# A minibinder for a STAS domain-containing protein from Luteimonas

The target is a STAS domain-containing protein from Luteimonas.

Target sequence: MAVATLDRDLGIEASGALKTALAAHLHAPSVELDAGGVERVHTAGLQVLLAWWQARESAGRQTRWSGCSETLRSAAATLGLATALGLDGLDDTHTHNGEQPS

Starting binder, 87 residues: SVKKKLESFIKYSENLSDEEMKILFEIIRHLAKQPEKEGIKIIKMMFDDDEMSEKDAKILLKIILKLKKIKNKKEFIKALKENAKEL

Folding the sequences together gives this model.
């Protein structure tokens, strides 16, 4: 089980560090993403995150949120990326126990 | 300045992976479907400046919307650079 904790700032200057941190978990069969501390989000961070998320998804690996700040959820929705990141619920409150495999 | 914002965005875009670039194109297509008020919010996020004036955001919005059908990274960068020269 791998936990990937996202930094508070997912802007342009942080995207290299974010990419490196996510790469450490790219091949883990199951990853929990903790984004509860994210306070600043711009396109750069979401592009890196979604590219990594989609690479894992196409390889059949499980990725799920263990926490997601309102800031991150709002940014994903604004950019039209919420569905792709599994954030398309108004009440997405971190239910990550695997009871909904589909 | 608007010009400096666009030049920073160009440098950022030049360093995107193919996958990250595809996601940026998806964001731009989403942007193209939004009313101007929502488009301004998206622009501020894309250009990493929550403090950007509405007037500056409208300028950038118009530029990005000109590029909404581009699907090639090199063509996109070229078009951004051409628009930056006009600023």
């Amino acid at each position: 089980m791998a936990v990937a904790t996202l930094d508070r700032d997912l802007g342009i200057e942080a995207s290299g560090a974010l990419k490196t941190a996510l790469a450490a978990h790219l091949h883990a069969p199951s990853v929990e993403l903790d984004a509860g501390g994210v306070e600043r989000v711009h396109t750069a961070g979401l592009q890196v995150l979604l590219a990594w998320w989609q690479a894992r998804e196409s390889a059949g690996r499980q990725t799920r949120w263990s926490g997601c700040s309102e800031t991150l959820r709002s940014a994903a929705a604004t950019l039209g990326l919420a569905t792709a990141l599994g954030l398309d619920g108004l009440d997405d409150t971190h239910t990550h126990n695997g009871e909904q495999p589909s | 300045s608007v010009k400096k914002k666009l030049e920073s965005f160009i440098k950022y875009s030049e360093n995107l992976s193919d996958e990250e670039m595809k996601i940026l194109f998806e964001i731009i297509r989403h942007l193209a479907k939004q009313p101007e008020k929502e488009g301004i919010k998206i622009i501020k996020m894309m250009f990493d400046d929550d403090e950007m004036s509405e007037k500056d955001a409208k300028i950038l919005l118009k530029i990005i919307l000109k590029l909404k059908k581009i699907k090639n990274k090199k063509e996109f960068i070229k078009a951004l650079k051409e628009n930056a020269k006009e600023l």

Every structure, contact and outcome described here was computed by a predictive model; none was measured in the laboratory.

## Glu20→Trp/Ile27→Glu

The starting design is the first baseline. Its Glu20, on helix 2, forms a salt bridge with the target's Lys19, hydrogen-bonds to Gln47 through its backbone, and rests on Gln47 and Val48. Ile27, further along the same helix, sits against the target's Leu79 and Leu81. This variant is strongly disfavored by the calculation, and the baseline stands. Neither new side chain settles into a reliable position. A likely reason is that glutamate puts a charge where the target offers two leucines, though the pair cannot show how much each mutation contributes.

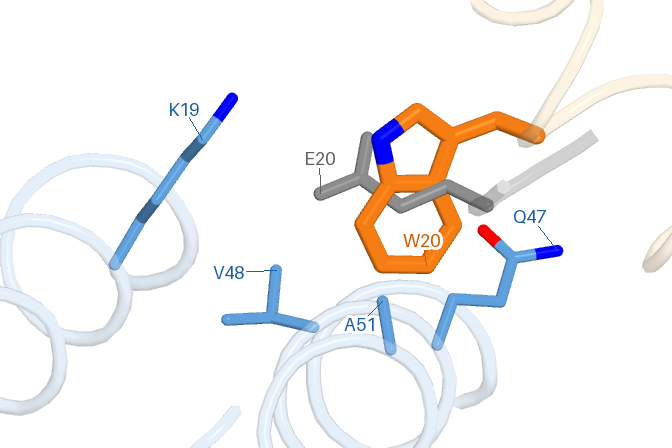
Close-up of Glu20→Trp with the target's Lys19, Gln47, Val48 and Ala51; the old side chain is gray, the new one orange and the target's residues blue. Here and below, any dashes link polar atoms that lie close in one sampled model; the text follows the consensus of the predictions, so the two can differ.

## His30→Ile

His30, on helix 2, uses its side chain to hydrogen-bond to the backbone of the target's Thr78 and Gly80, and it also lies against Leu79 and Gly80. Predicted affinity falls sharply with isoleucine here, so the baseline is kept. Ile30 retains only a marginal contact with Leu79. Isoleucine's side chain cannot hydrogen-bond, which probably accounts for much of the loss. Nearby, the binder's Lys41 and Ile42 both lose their contact with Thr78, although Ile42 picks up Leu79.

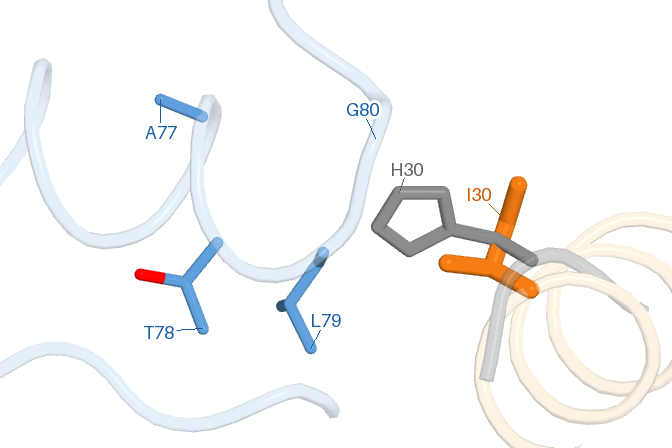
Close-up of His30→Ile with the target's Ala77, Thr78, Leu79 and Gly80.

## His30→Met/Ile42→Leu

The same histidine is replaced again, this time by methionine, together with Ile42 on helix 3, which sits against the target's Thr78. The variant comes out far behind in the prediction and is not carried forward. The model finds no dependable placement for either new side chain. Methionine, like isoleucine, cannot replace histidine's hydrogen bonds to the target backbone, which may be the main problem, but the contribution of Leu42 remains unknown.

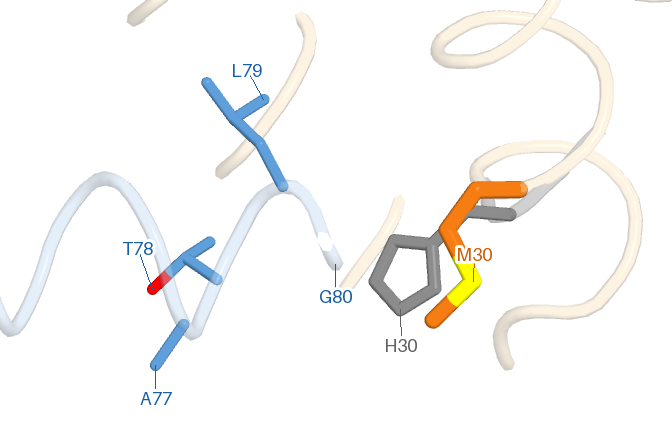
Close-up of His30→Met with the target's Ala77, Thr78, Leu79 and Gly80.

## Ile23→Leu/Lys44→Leu

Ile23, on helix 2, nestles among the target's Gln47, Leu50, Ala51 and Leu81. Lys44, on helix 3, has no steady contact with the target. This pair is expected to reduce affinity severely, and the baseline is unchanged. Leu23 keeps Gln47, Leu50 and Ala51 but loses Leu81, while Leu44 still touches nothing steadily. Leucine is the same size as isoleucine but branches differently, so it may fit this pocket less well. That alone seems a thin explanation for so large a drop.

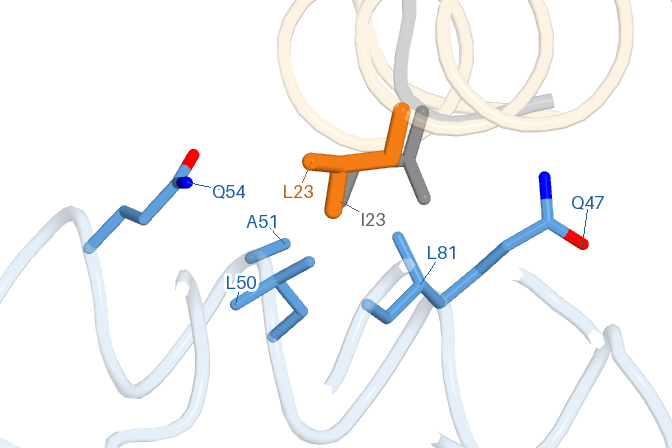
Close-up of Ile23→Leu with the target's Gln47, Leu50, Ala51, Gln54 and Leu81.

## Leu16→Met

Leu16 lies in the loop after helix 1 and only grazes the target's Gln47. With methionine there, predicted affinity is essentially unchanged, and the baseline remains in place. Met16 makes fuller contact with Gln47, as its longer, flexible side chain might allow. At the same time, the binder's Tyr12 loses its hydrogen bond to that same glutamine, so the gain and the loss may roughly cancel.

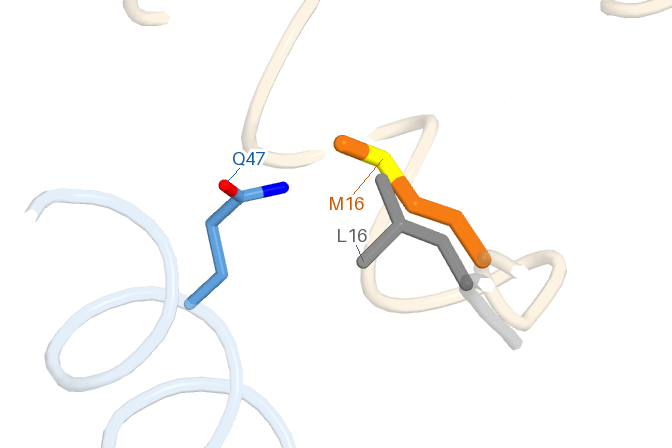
Close-up of Leu16→Met with the target's Gln47.

## Glu20→Phe/Asp48→Ser

Glu20 is the residue that pairs with the target's Lys19 and contacts Gln47 and Val48. Asp48, in the loop after helix 3, hydrogen-bonds to the target's His42 and touches Ile12 and His42. The calculation neither favors nor disfavors this variant clearly, so the baseline stays. Phe20 gives up the salt bridge but keeps the backbone hydrogen bond to Gln47 and adds contact with Ala51. Ser48 loses the hydrogen bond but still touches Ile12 and His42. Phenylalanine's larger nonpolar surface may compensate for the missing charge, though the two mutations cannot be separated.

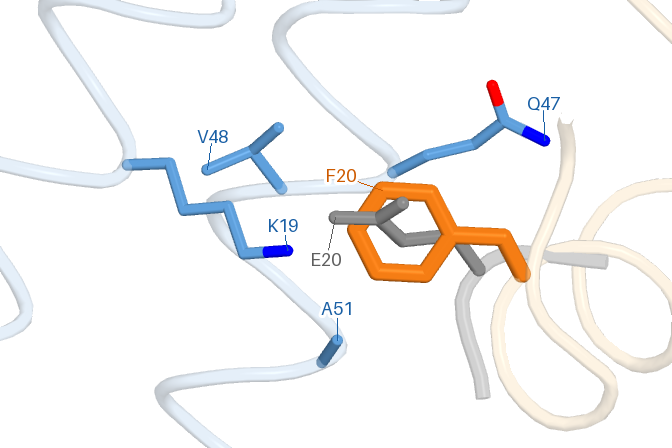
Close-up of Glu20→Phe with the target's Lys19, Gln47, Val48 and Ala51.

## Glu20→Asp

Here Glu20 changes alone, to a residue with the same charge and a shorter side chain. Predicted affinity drops by a large margin, and the baseline is retained. Asp20 keeps only the backbone hydrogen bond to Gln47; the salt bridge with Lys19 and the side-chain contacts with Gln47 and Val48 are gone. Aspartate is probably too short to reach them. The disturbance also extends to neighbors, as the binder's Ile23 loses Leu81 and Lys41 loses Thr78.

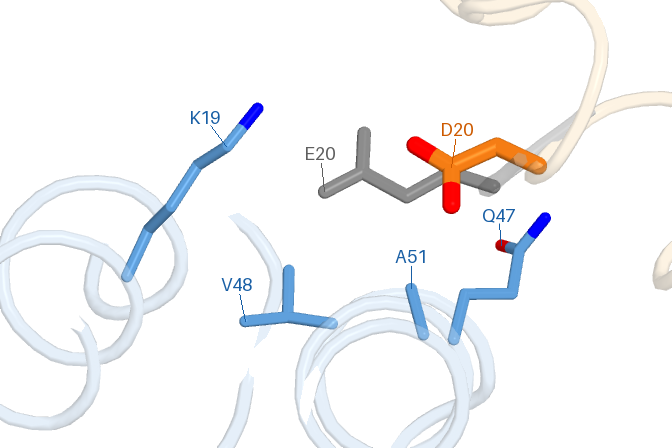
Close-up of Glu20→Asp with the target's Lys19, Gln47, Val48 and Ala51.

## Ile23→Leu/Asp49→Glu

Ile23, set among the target's Gln47, Leu50, Ala51 and Leu81, becomes leucine again, now alongside Asp49, a loop residue with no steady target contact. The variant falls far behind the baseline in the prediction and is dropped. Leu23 once more loses Leu81, and Glu49 makes no steady contact of its own. Ile27 also lets go of Leu79. The altered branching at position 23 is the likelier source of trouble, since position 49 does not touch the target in either form.

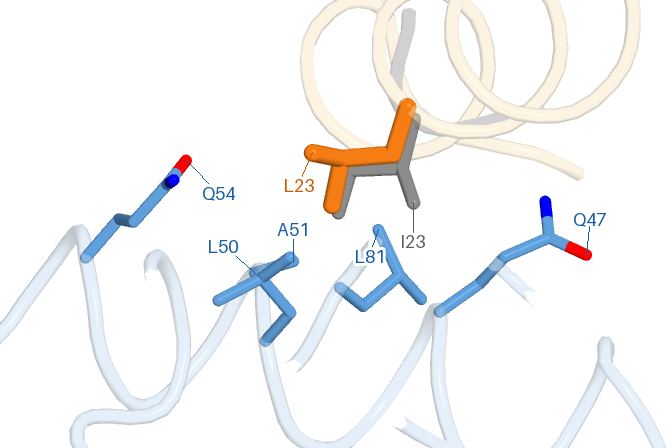
Close-up of Ile23→Leu with the target's Gln47, Leu50, Ala51, Gln54 and Leu81.

## Glu20→Leu/Ile23→Leu

Two helix 2 neighbors change together: Glu20, with its salt bridge to the target's Lys19, and Ile23, with its four-residue pocket. The calculation disfavors the pair strongly, leaving the baseline as it was. Leu20 still rests on Gln47 and Val48 and keeps the backbone hydrogen bond, but leucine has no charge to offer Lys19. Leu23 again misses Leu81. Either loss could matter, and this variant cannot apportion the blame.

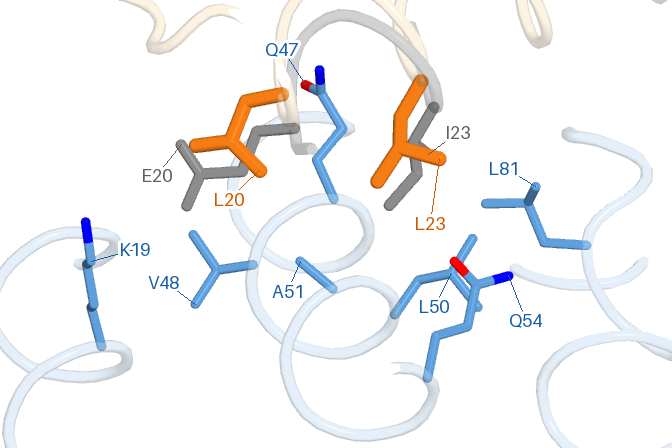
Close-up of Ile23→Leu and Glu20→Leu with the target's Lys19, Gln47, Val48, Leu50, Ala51, Gln54 and Leu81.

## Ile27→Tyr/Lys41→Ser

Ile27 covers the target's Leu79 and Leu81, while Lys41, on helix 3, lies along Thr78. Changing both is expected to weaken binding greatly, and the baseline holds. The model cannot place either new side chain with confidence. Tyrosine is bulkier than isoleucine and carries a polar hydroxyl, so it may be hard to fit against the two leucines; the effect of Ser41 is unresolved.

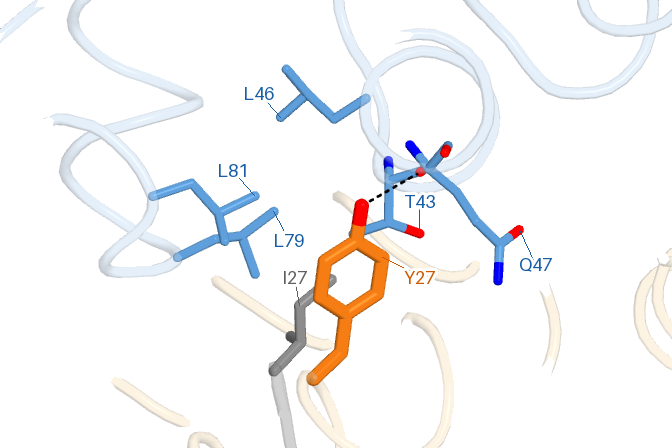
Close-up of Ile27→Tyr with the target's Thr43, Leu46, Gln47, Leu79 and Leu81.

## Met45→Leu

Met45, on helix 3, reaches the target's His42, Ala75, Thr78 and Leu79, and its backbone hydrogen-bonds to Thr43. Leucine here leaves predicted affinity about level, and the baseline is not replaced. Leu45 keeps Ala75, Thr78 and Leu79 but loses His42 and the backbone hydrogen bond. The surviving nonpolar contacts may be enough to hold the prediction steady.

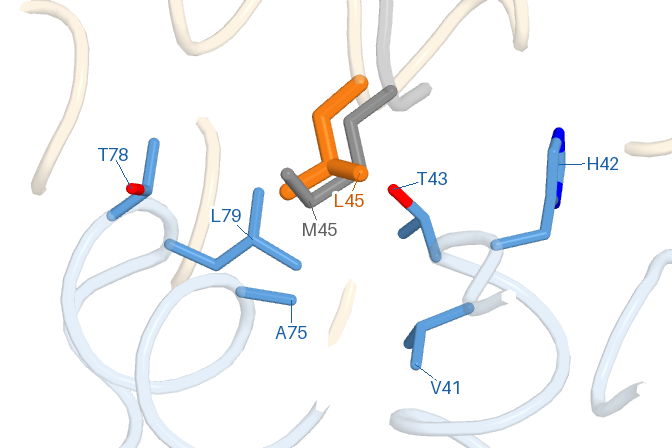
Close-up of Met45→Leu with the target's Val41, His42, Thr43, Ala75, Thr78 and Leu79.

## Met45→Ile

The same methionine is now exchanged for isoleucine, a branched side chain. Again the prediction shows no meaningful difference, and the baseline carries on. Ile45 touches all four residues that Met45 did, without the backbone hydrogen bond to Thr43. As with leucine, nonpolar character seems to matter more here than the exact shape of the side chain.

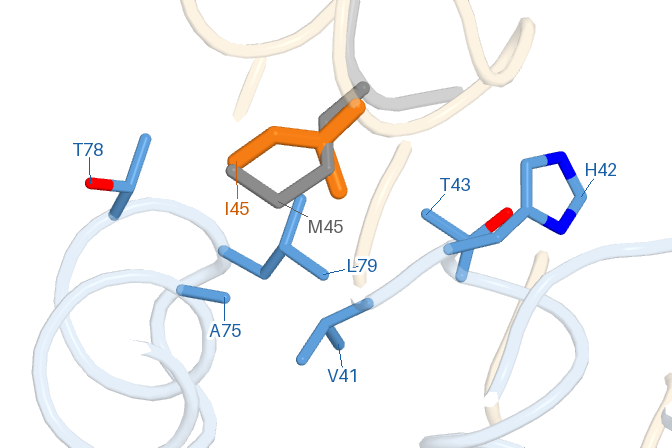
Close-up of Met45→Ile with the target's Val41, His42, Thr43, Ala75, Thr78 and Leu79.

## Ile27→His

Ile27, which sits against the target's Leu79 and Leu81, is changed on its own to histidine. Predicted affinity decreases drastically, so the baseline stays. His27 has no reliable modelled position. A polar ring is a poor match for two leucines, which is the plainest explanation available.

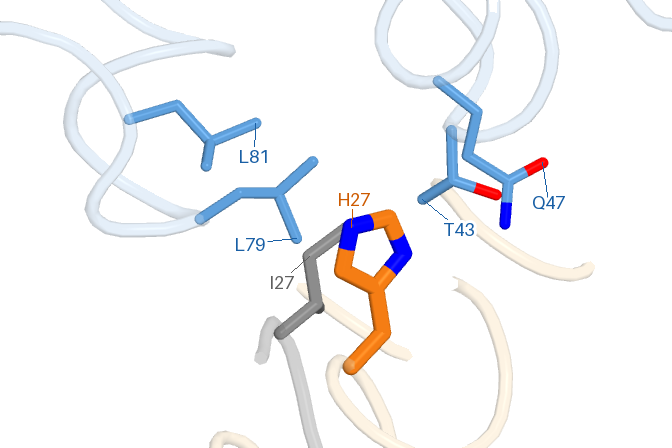
Close-up of Ile27→His with the target's Thr43, Gln47, Leu79 and Leu81.

## Leu24→Tyr/Met46→His

Leu24, on helix 2, makes only slight contact with the target's Gln47. Met46, on helix 3, touches Thr43 and hydrogen-bonds to it through its backbone. The variant comes out behind in the prediction, and the baseline is kept. This happens despite new contacts: Tyr24 hydrogen-bonds to Thr43 and to the backbone of Ala44, and His46 hydrogen-bonds to Thr43. Elsewhere, Ile23 loses Leu81 and Asp48 loses its hydrogen bond to His42. The larger, more polar side chains may cost more in fit than they return.

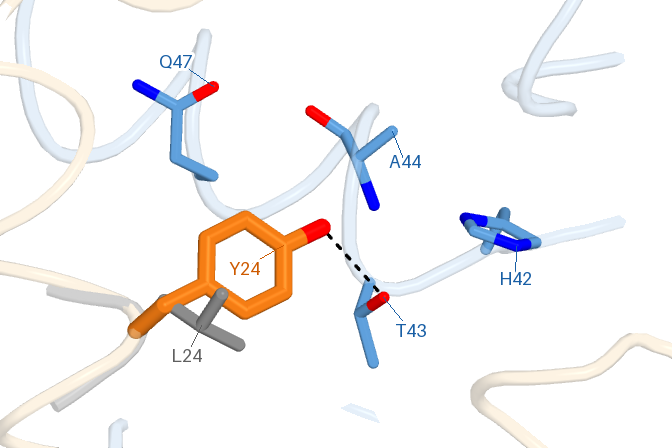
Close-up of Leu24→Tyr with the target's His42, Thr43, Ala44 and Gln47.

## Tyr12→Val/Leu24→Tyr

Tyr12, on helix 1, lies against the target's Ala44 and Gln47 and hydrogen-bonds to Gln47; Leu24 only brushes Gln47. Together these mutations are predicted to reduce affinity severely, and the baseline is untouched. Val12 has no steady target contact, probably because it is too small to reach. Tyr24 does hydrogen-bond to Gln47 and rests on Thr43 and Gln47, but this does not rescue the design.

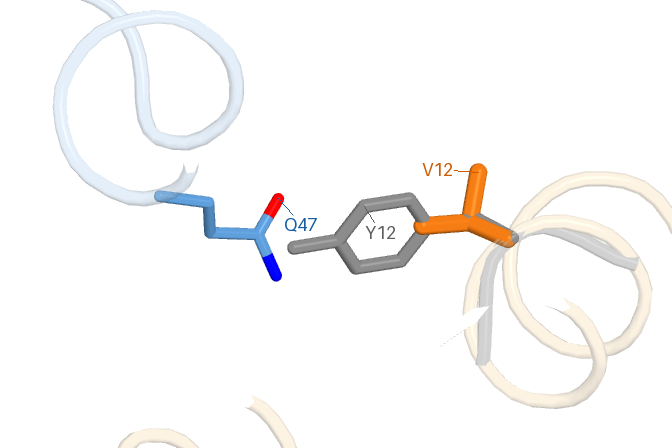
Close-up of Tyr12→Val with the target's Gln47, the old binder laid onto the new pose.

## Ser13→Gln

Ser13, on helix 1, has no steady contact with the target. With glutamine in its place, predicted affinity rises, and this variant becomes the new baseline. Gln13 hydrogen-bonds to the target's Gln47, which its longer amide side chain can plausibly reach where serine could not. Tyr12 loses its own hydrogen bond to Gln47, while Glu20 gains contact with Ala51.

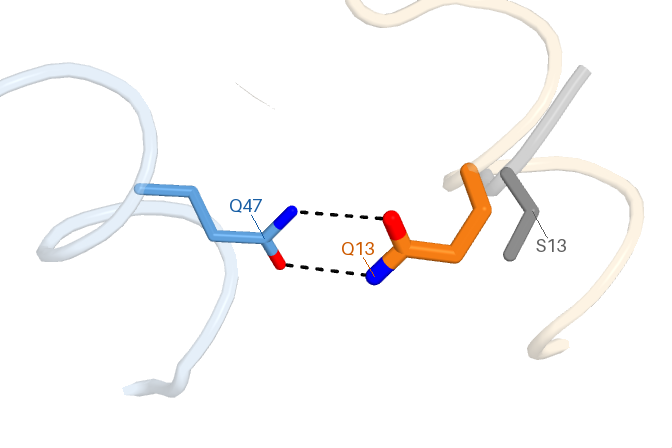
Close-up of Ser13→Gln with the target's Gln47.

## Ile27→Met/Ile42→Leu

In the Gln13 baseline, Ile27 still covers the target's Leu79 and Leu81, and Ile42 touches Thr78. This variant is disfavored by the calculation, and the Gln13 baseline stays. The contacts do not explain why: Met27 keeps both leucines and adds Thr43, and Leu42 keeps Thr78 and adds Leu79. One possibility is that methionine, being more flexible than isoleucine, pays more to be held in place.

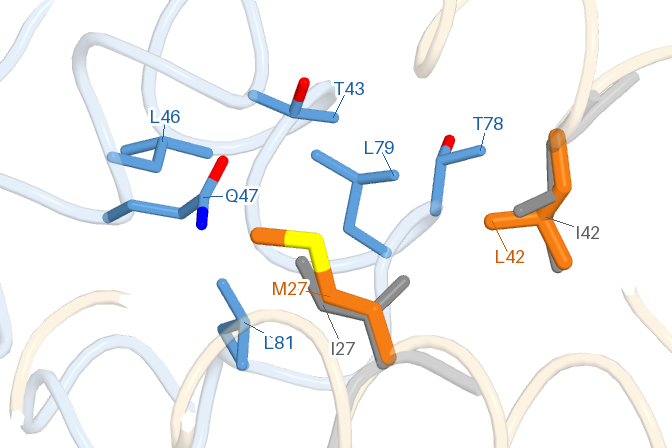
Close-up of Ile27→Met and Ile42→Leu with the target's Thr43, Leu46, Gln47, Thr78, Leu79 and Leu81.

## Ile23→Val/Asp48→Gly

Ile23 fills its pocket of Gln47, Leu50, Ala51 and Leu81, and Asp48 hydrogen-bonds to the target's His42. The pair is favored by the calculation and becomes the baseline, on top of Gln13. Val23 keeps all four contacts, including Leu81; it is smaller than isoleucine but likewise branched next to the backbone. Gly48 has no side chain to hydrogen-bond and only skims Ile12 and His42. The contacts alone do not account for the gain, nor can it be assigned to either mutation.

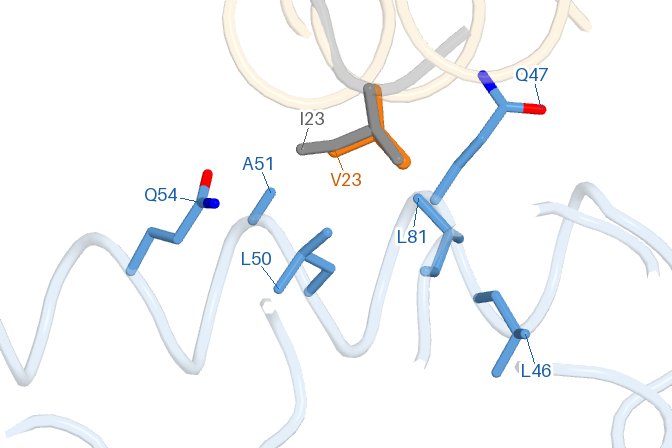
Close-up of Ile23→Val with the target's Leu46, Gln47, Leu50, Ala51, Gln54 and Leu81.

## Tyr12→Leu/Leu16→Met

In the current baseline, Tyr12 touches the target's Ile12, Ser15 and Ala44 and hydrogen-bonds to Ser15, while Leu16 rests on Gln47. Replacing both is expected to enhance affinity, and the variant becomes the baseline. Leu12 gives up Ser15 but keeps Ile12 and Ala44, a nonpolar pairing that suits leucine. Met16 now spans Ala44, Gln47 and Val48. The added nonpolar contact may help, although the two mutations are not separated.

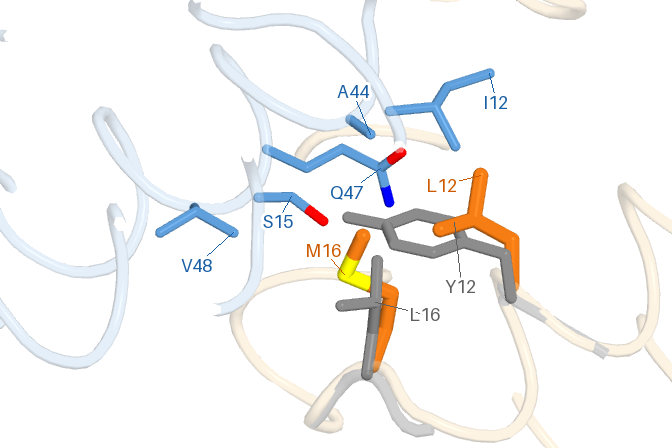
Close-up of Tyr12→Leu and Leu16→Met with the target's Ile12, Ser15, Ala44, Gln47 and Val48.

## The overall best design

The best design combines Tyr12→Leu, Ser13→Gln, Leu16→Met, Ile23→Val and Asp48→Gly, and its predicted affinity is far above that of the starting design.

Best binder: SVKKKLESFIKLQENMSDEEMKVLFEIIRHLAKQPEKEGIKIIKMMFGDDEMSEKDAKILLKIILKLKKIKNKKEFIKALKENAKEL

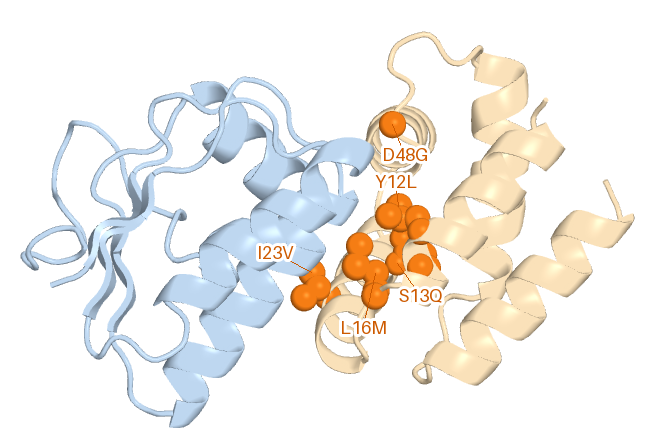
The whole final complex, with the target in pale blue, the binder in pale orange and the side chains that differ from the start as orange spheres.

## What this target wants from a binder

The predictions favor a nonpolar helix 2 face with a few well-placed polar groups. Position 27 faces the target's Leu79 and Leu81 and should stay isoleucine: histidine alone is strongly disfavored, and glutamate, tyrosine and methionine all fare worse in pairs. Position 23 favors a side chain branched next to the backbone, isoleucine or valine, that keeps contact with Leu81; leucine loses that contact and does badly in every pair tried.

Position 30 calls for histidine, whose side chain hydrogen-bonds to the target's backbone near Thr78. Neither isoleucine nor methionine stands in for it. At position 20, glutamate is a sound choice for reaching Lys19, and aspartate should be avoided. Phenylalanine held level in a pair, so the salt bridge may not be indispensable.

On helix 1, glutamine at position 13 gives the target's Gln47 a hydrogen-bonding partner and is the clearest single gain. Leucine at 12 and methionine at 16 are favored together, while methionine at 16 made little difference alone in the starting design. Position 45 tolerates methionine, leucine or isoleucine, so it needs to be nonpolar more than exact. Glycine at 48 is acceptable alongside valine at 23, which suggests that the hydrogen bond to His42 is dispensable.

The broader caution is that extra contacts do not guarantee a better prediction. Tyrosine at position 24 gained hydrogen bonds in two pairs, and both fell behind.